# Shaping a minibinder against a YdhG-like protein

The target, a bacterial YdhG-like domain-containing protein: MTQPRLLAGGNPQIPKGEGNEPVQAYLDAMPGWKQQIGLLIDRLVLETVPGVAKAVKWNTPLYGLPGQGWFLAFHCFEKYVKVTFFQGMSLAPIPPGKSKQPHVRYLDIRETDEVDEPQLVHWIAQASALPGERQ

The starting minibinder, 63 residues long: MELTPAQREKRRVIYLMKKFQRIVNRLGLSPGSEEARRILRSLVIQYIMTFDGAEEDVDLSLN

The target site combines strands, carrying Thr60, His75, Lys82, Phe86 and Tyr106, with loops that supply aromatic Trp58, Phe77 and Tyr80 and charged Glu78, Lys100 and Glu133.

All structures, and all gains, losses and ties in binding, are computed rather than measured. Each candidate makes replacements in the template, the best design so far. The first template has no reliably predicted position on the target.

## M49V

Problem: How does M49V stack up against the template on predicted binding?

Solution: Far ahead. The binder now settles into a defined position, with Val49 on helix 2 resting against target Thr60 and Phe86. A compact, branched hydrophobic side chain seems to fit where the longer methionine does not. This becomes the template.

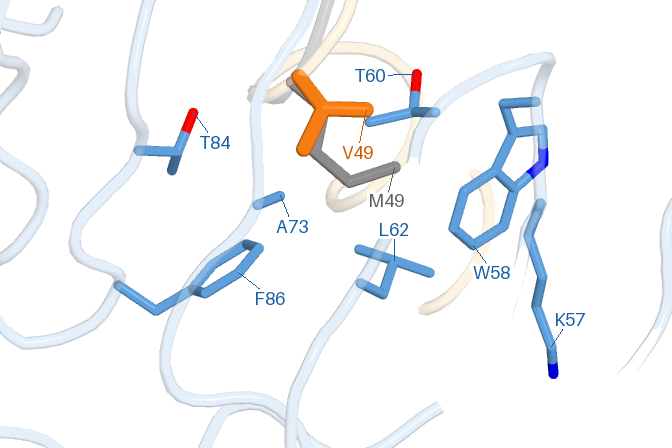
M49V near target Trp58, Thr60 and Phe86, with the old side chain gray, the new one orange and target residues blue. These views use one predicted model apiece and draw its polar contacts as dashes; the description keeps to bonds found in a majority of the models.

## V44R+T50N

Problem: If V44R+T50N were the only difference, would predicted binding remain the same?

Solution: No, it would increase. On helix 2, Val44 only grazes target Gln101, whereas Arg44 forms a salt bridge with target Glu133. Binder Asn50 trades threonine's packing against target His75 for hydrogen bonds to target Thr60 and the Trp58 backbone. Either could explain the gain, and both carry forward.

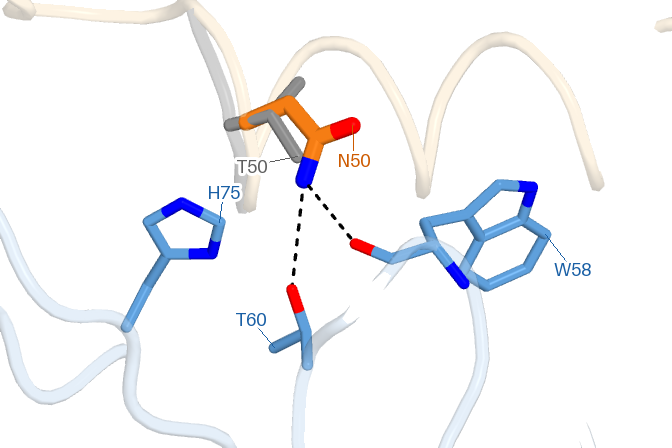
T50N beside target Trp58, Thr60 and His75.

## S42N+N50S

Problem: Does S42N+N50S leave binding unchanged?

Solution: No, predicted binding goes down. Binder Asn42 preserves serine's contacts with target Trp58 and Gln135, but Ser50 loses both of asparagine's hydrogen bonds, probably because it is too short. The template stays.

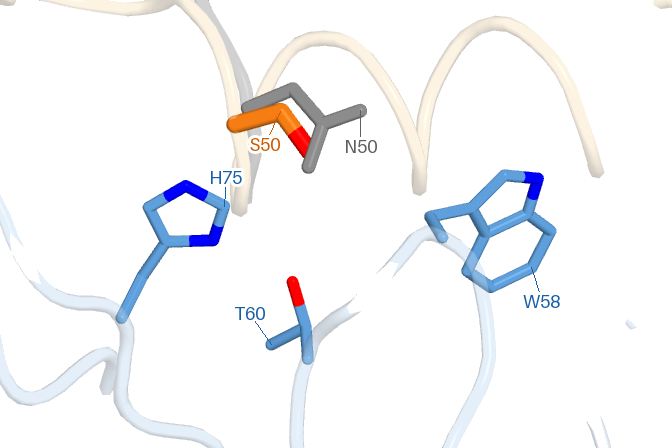
N50S beside target Trp58, Thr60 and His75.

## S42Y+R44V+L62H+N63L

Problem: Is S42Y+R44V+L62H+N63L likely to make the binder stickier?

Solution: No, it is predicted to be far less sticky. Binder Tyr42 adds a hydrogen bond to target Trp58, and His62 in the tail bonds to target Arg5 and Gln13. These apparently cannot offset losses that include the binder's Arg44 salt bridge and its Asn63 bond to target Asn59.

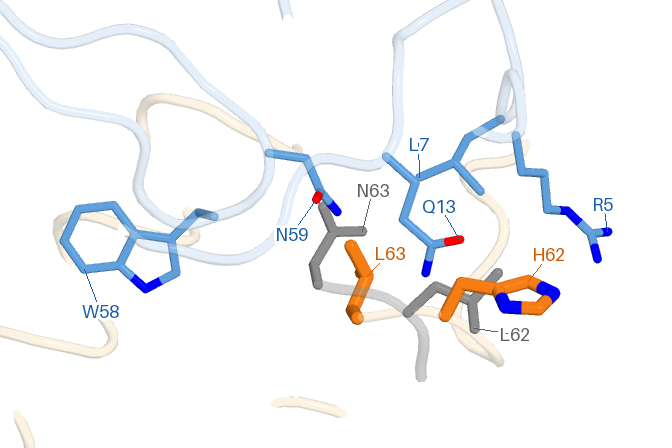
L62H+N63L near target Arg5, Leu7, Gln13 and Asn59.

## D57W+D59I

Problem: Hypothetically, would D57W+D59I make binding worse or better?

Solution: Far worse, by prediction, with no dependable placement. In the template's loop, Asp57 brushes target Ala8 and Asp59 hydrogen-bonds to its backbone. Bulky hydrophobic groups may suit this stretch poorly.

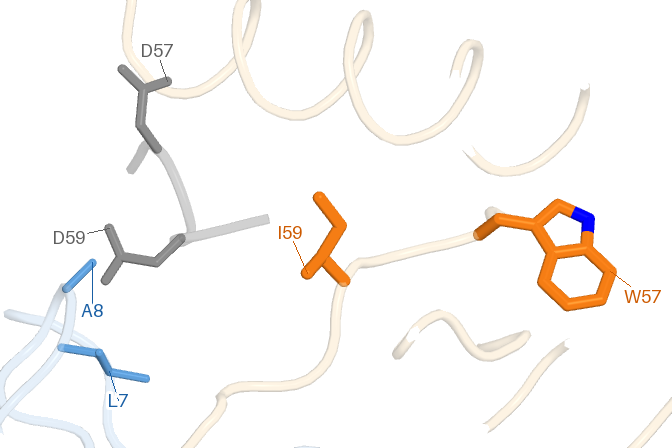
D57W+D59I laid onto the earlier design's pose, near target Leu7 and Ala8.

## Q46W

Problem: How does Q46W compare with the template on predicted binding?

Solution: Far behind. Both side chains lie against target Trp58, but binder Ser42 loses its contacts with target Trp58 and Gln135, and binder Tyr47 leaves target Gln101. The large ring plausibly disturbs how helix 2 sits.

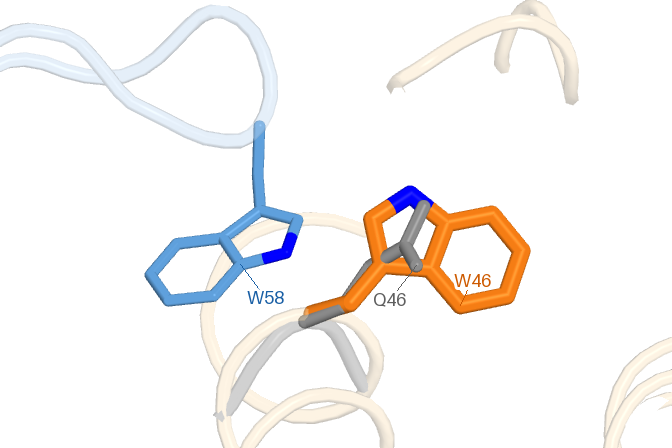
Q46W beside target Trp58.

## Q46F+V49Y

Problem: With Q46F+V49Y as the only difference, would predicted binding hold steady?

Solution: No, it would fall sharply, and the binder's position becomes uncertain. In the template, Gln46 meets target Trp58, while Val49 nestles among target Trp58, Thr60 and Phe86. Two aromatic rings probably overfill that space.

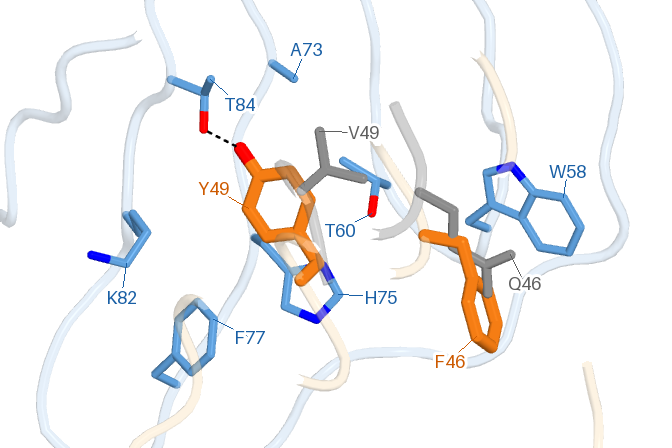
Q46F+V49Y near target Trp58, Thr60 and His75.

## R44G+L62K

Problem: Does R44G+L62K leave binding unchanged?

Solution: No, predicted binding drops steeply and the binder sits differently. Binder Arg44's bridge to target Glu133 disappears, as do Leu62's contacts with target Leu7 and Asn59. Neither new residue finds a lasting partner, and glycine may also loosen the helix.

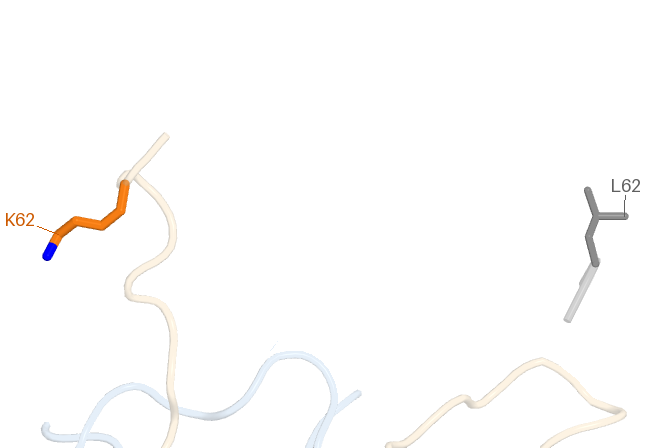
L62K, with the old binder laid onto the new pose and no target residue close enough to draw.

## I14T+F20Y+R44V+N50V

Problem: Is I14T+F20Y+R44V+N50V likely to make the binder stickier?

Solution: No, less sticky in the prediction. The two helix 1 positions make no lasting target contact before or after. Binder Val44 cannot form the salt bridge, and Val50 leans on target His75 without asparagine's hydrogen bonds, so these two are the likelier causes.

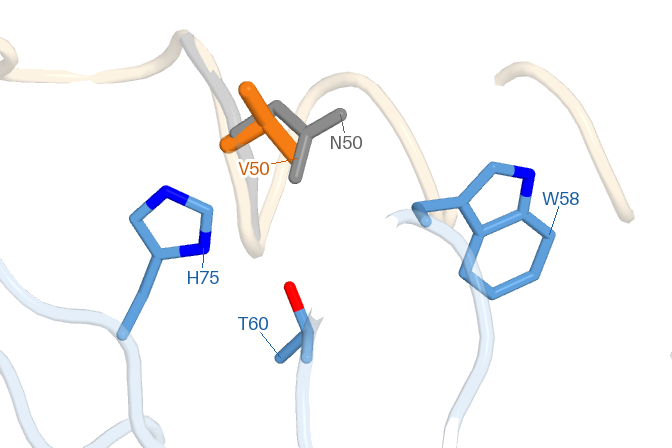
N50V beside target Trp58, Thr60 and His75.

## Q46M+E56K

Problem: Would Q46M+E56K make predicted binding worse or better?

Solution: Much worse. Binder Met46 still touches target Trp58, but Lys56 gives up glutamate's contacts with target Phe77 and Glu78, and binder Asn50 loses its bond to target Thr60. The charge reversal may dislodge the loop, though neither replacement is tested alone.

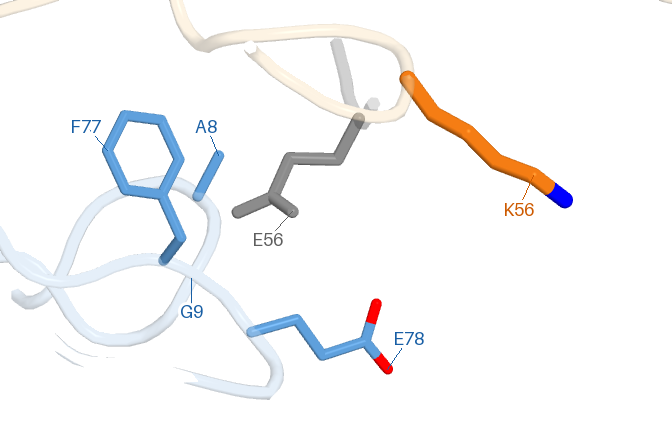
E56K near target Ala8, Gly9, Phe77 and Glu78.

## F20Y+A36P+E56D+V58P

Problem: How does F20Y+A36P+E56D+V58P stack up on predicted binding?

Solution: Ahead of the template. Binder Asp56 hydrogen-bonds to target Tyr80 in place of glutamate's contacts, and Pro58 rests on target Glu78, perhaps stiffening a loop where valine made only glancing contact. Binder Tyr20 and Pro36 stay off the interface.

Elsewhere, binder Asn50 gains a bond to target His75 and the Gly53 backbone gains one to target Lys82, while binder Ser42 and Tyr47 lose contacts. No single replacement can claim the gain, and all four enter the template.

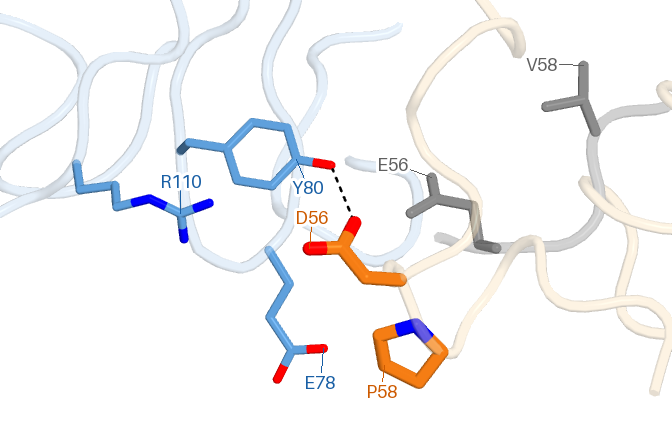
E56D+V58P near target Glu78, Tyr80 and Arg110, with the old binder laid onto the new pose.

## G53D

Problem: If G53D were the only difference, would predicted binding remain the same?

Solution: Yes, roughly. Binder Asp53 keeps the backbone bond to target Lys82 and adds a salt bridge to it, plus packing against target Tyr106. Repulsion from nearby target Asp108 may cancel the benefit. The template keeps glycine.

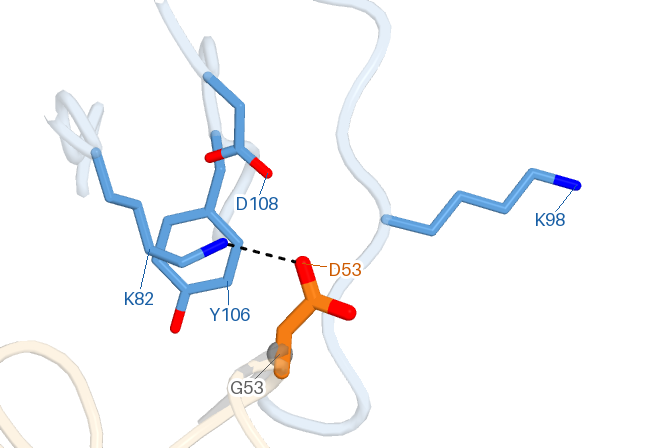
G53D among target Lys82, Tyr106 and Asp108.

## R44Y+D56I

Problem: Does R44Y+D56I leave binding unchanged?

Solution: No, predicted binding declines. In this template Arg44 merely skims target Gln101, whereas Tyr44 hydrogen-bonds to it and touches target Glu133. However, binder Ile56 cannot keep aspartate's bond to target Tyr80, a loss that may outweigh those additions.

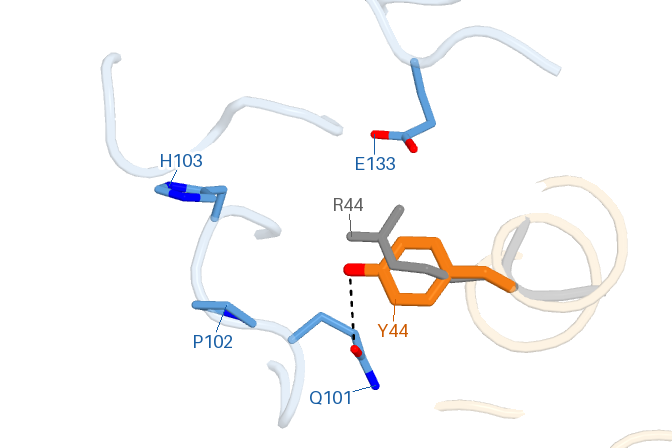
R44Y near target Gln101 and Glu133.

## R44V+N50T

Problem: Is R44V+N50T likely to make the binder stickier?

Solution: No, it is computed to be far less sticky. Binder position 44 hardly engages the target either way. Binder Thr50 still touches target His75 but lacks all three of asparagine's hydrogen bonds, making it the stronger suspect.

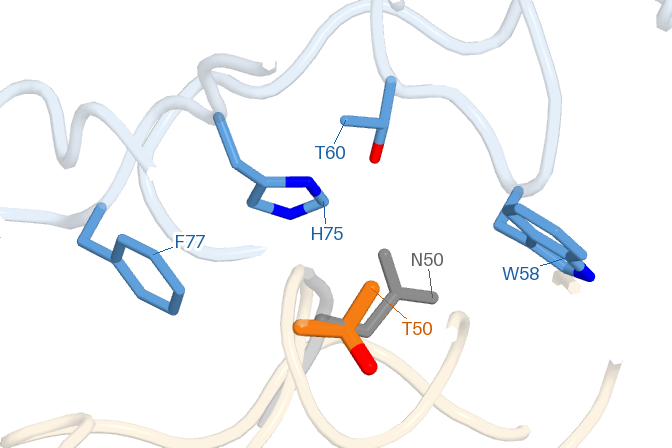
N50T beside target Trp58, Thr60, His75 and Phe77.

## S42L+D52L

Problem: Hypothetically, would S42L+D52L make binding worse or better?

Solution: Far worse, in the model. Binder Leu42 adds packing against target Trp58 and Gln135. Binder Leu52 touches target Gln101 and bonds to Tyr106 through its backbone, but forfeits aspartate's side-chain bonds to target Ser99, Tyr106 and the Lys100 backbone. Packing seems a poor substitute for that network.

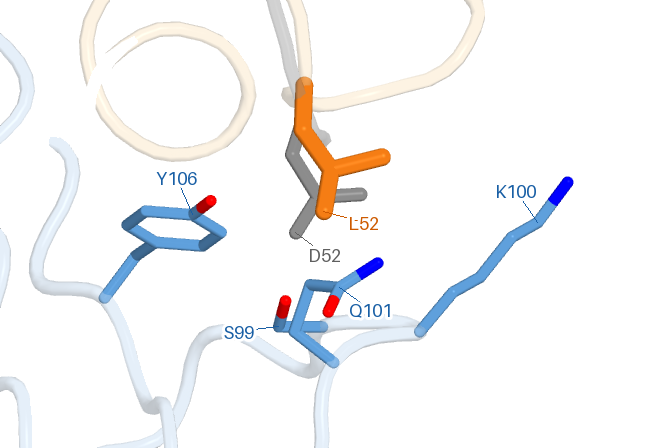
D52L among target Ser99, Lys100, Gln101 and Tyr106.

## N50D+S61T

Problem: Where does N50D+S61T stand against the template on predicted binding?

Solution: Far behind. Binder position 61 has no lasting contact either way. Binder Asp50 bonds only to target His75, losing Thr60 and the Trp58 backbone. Aspartate matches asparagine's size but is charged and lacks its hydrogen-bond donor, which probably explains the drop.

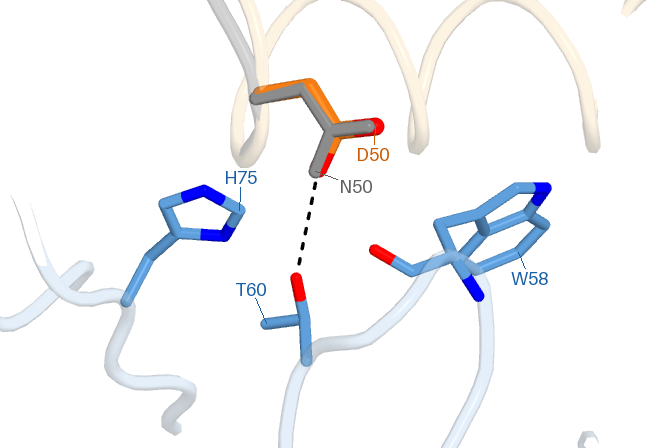
N50D beside target Trp58, Thr60 and His75.

## V49N+D52H

Problem: If only V49N+D52H changed, would predicted binding remain the same?

Solution: No, it would decrease greatly, leaving no trustworthy binding position. Binder Asn49 puts a polar amide where valine meets target Trp58 and Phe86, and His52 removes the carboxylate that bonds to target Ser99 and Tyr106. Two anchors are probably lost together.

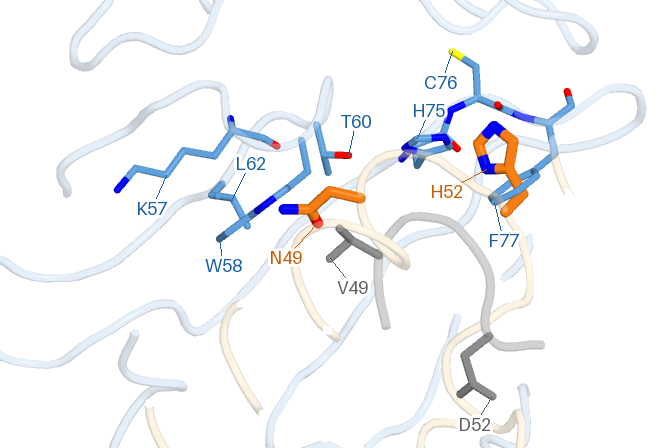
V49N+D52H laid onto the earlier design's pose, near target Trp58, Thr60 and His75.

## K18R+I45M+N50T+D56E

Problem: Does K18R+I45M+N50T+D56E leave binding unchanged?

Solution: No, predicted binding goes down. Binder Arg18 stays off the interface, and Met45 keeps isoleucine's partners while reaching target Trp70. The likelier costs are binder Thr50, which loses asparagine's bonds, and Glu56, which leaves target Tyr80 for Phe77 and the similarly charged Glu78.

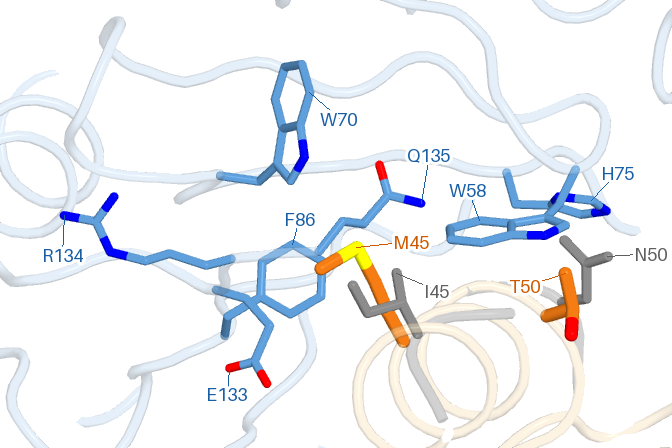
I45M+N50T near target Trp58, Trp70, His75 and Phe86.

## The final design

The best design carries F20Y+A36P+V44R+V58P+E56D+T50N+M49V. Its interface is confidently modelled, and its predicted binding is far better than at the start.

Final sequence: MELTPAQREKRRVIYLMKKYQRIVNRLGLSPGSEEPRRILRSLRIQYIVNFDGAEDDPDLSLN

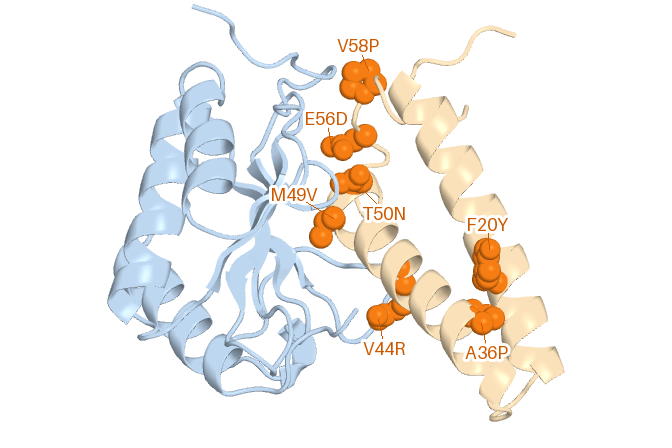
The final complex, with the target pale blue, the binder pale orange and side chains that differ from the start as orange spheres.

## What this target wants

The predictions favor a helix that lays hydrophobic Ile45, Ile48 and Val49 across the patch around target Trp58 and Phe86. Compact valine at binder position 49 is the one gain traced to a single replacement. Beside it, they favor Asn50, whose neutral amide bonds to target Trp58, Thr60 and His75. Every candidate that replaces it fares worse, though always with other changes present.

In the binder's loop, they favor short hydrogen-bond acceptors: Asp52 for target Ser99, Lys100 and Tyr106, and Asp56 for target Tyr80, accompanied by binder Pro58.

The predictions discourage tryptophan at binder position 46. Combined replacements also argue against bulky or polar groups at 49 and against removing the loop's acidic side chains. An extra salt bridge may bring nothing when a like charge sits next door.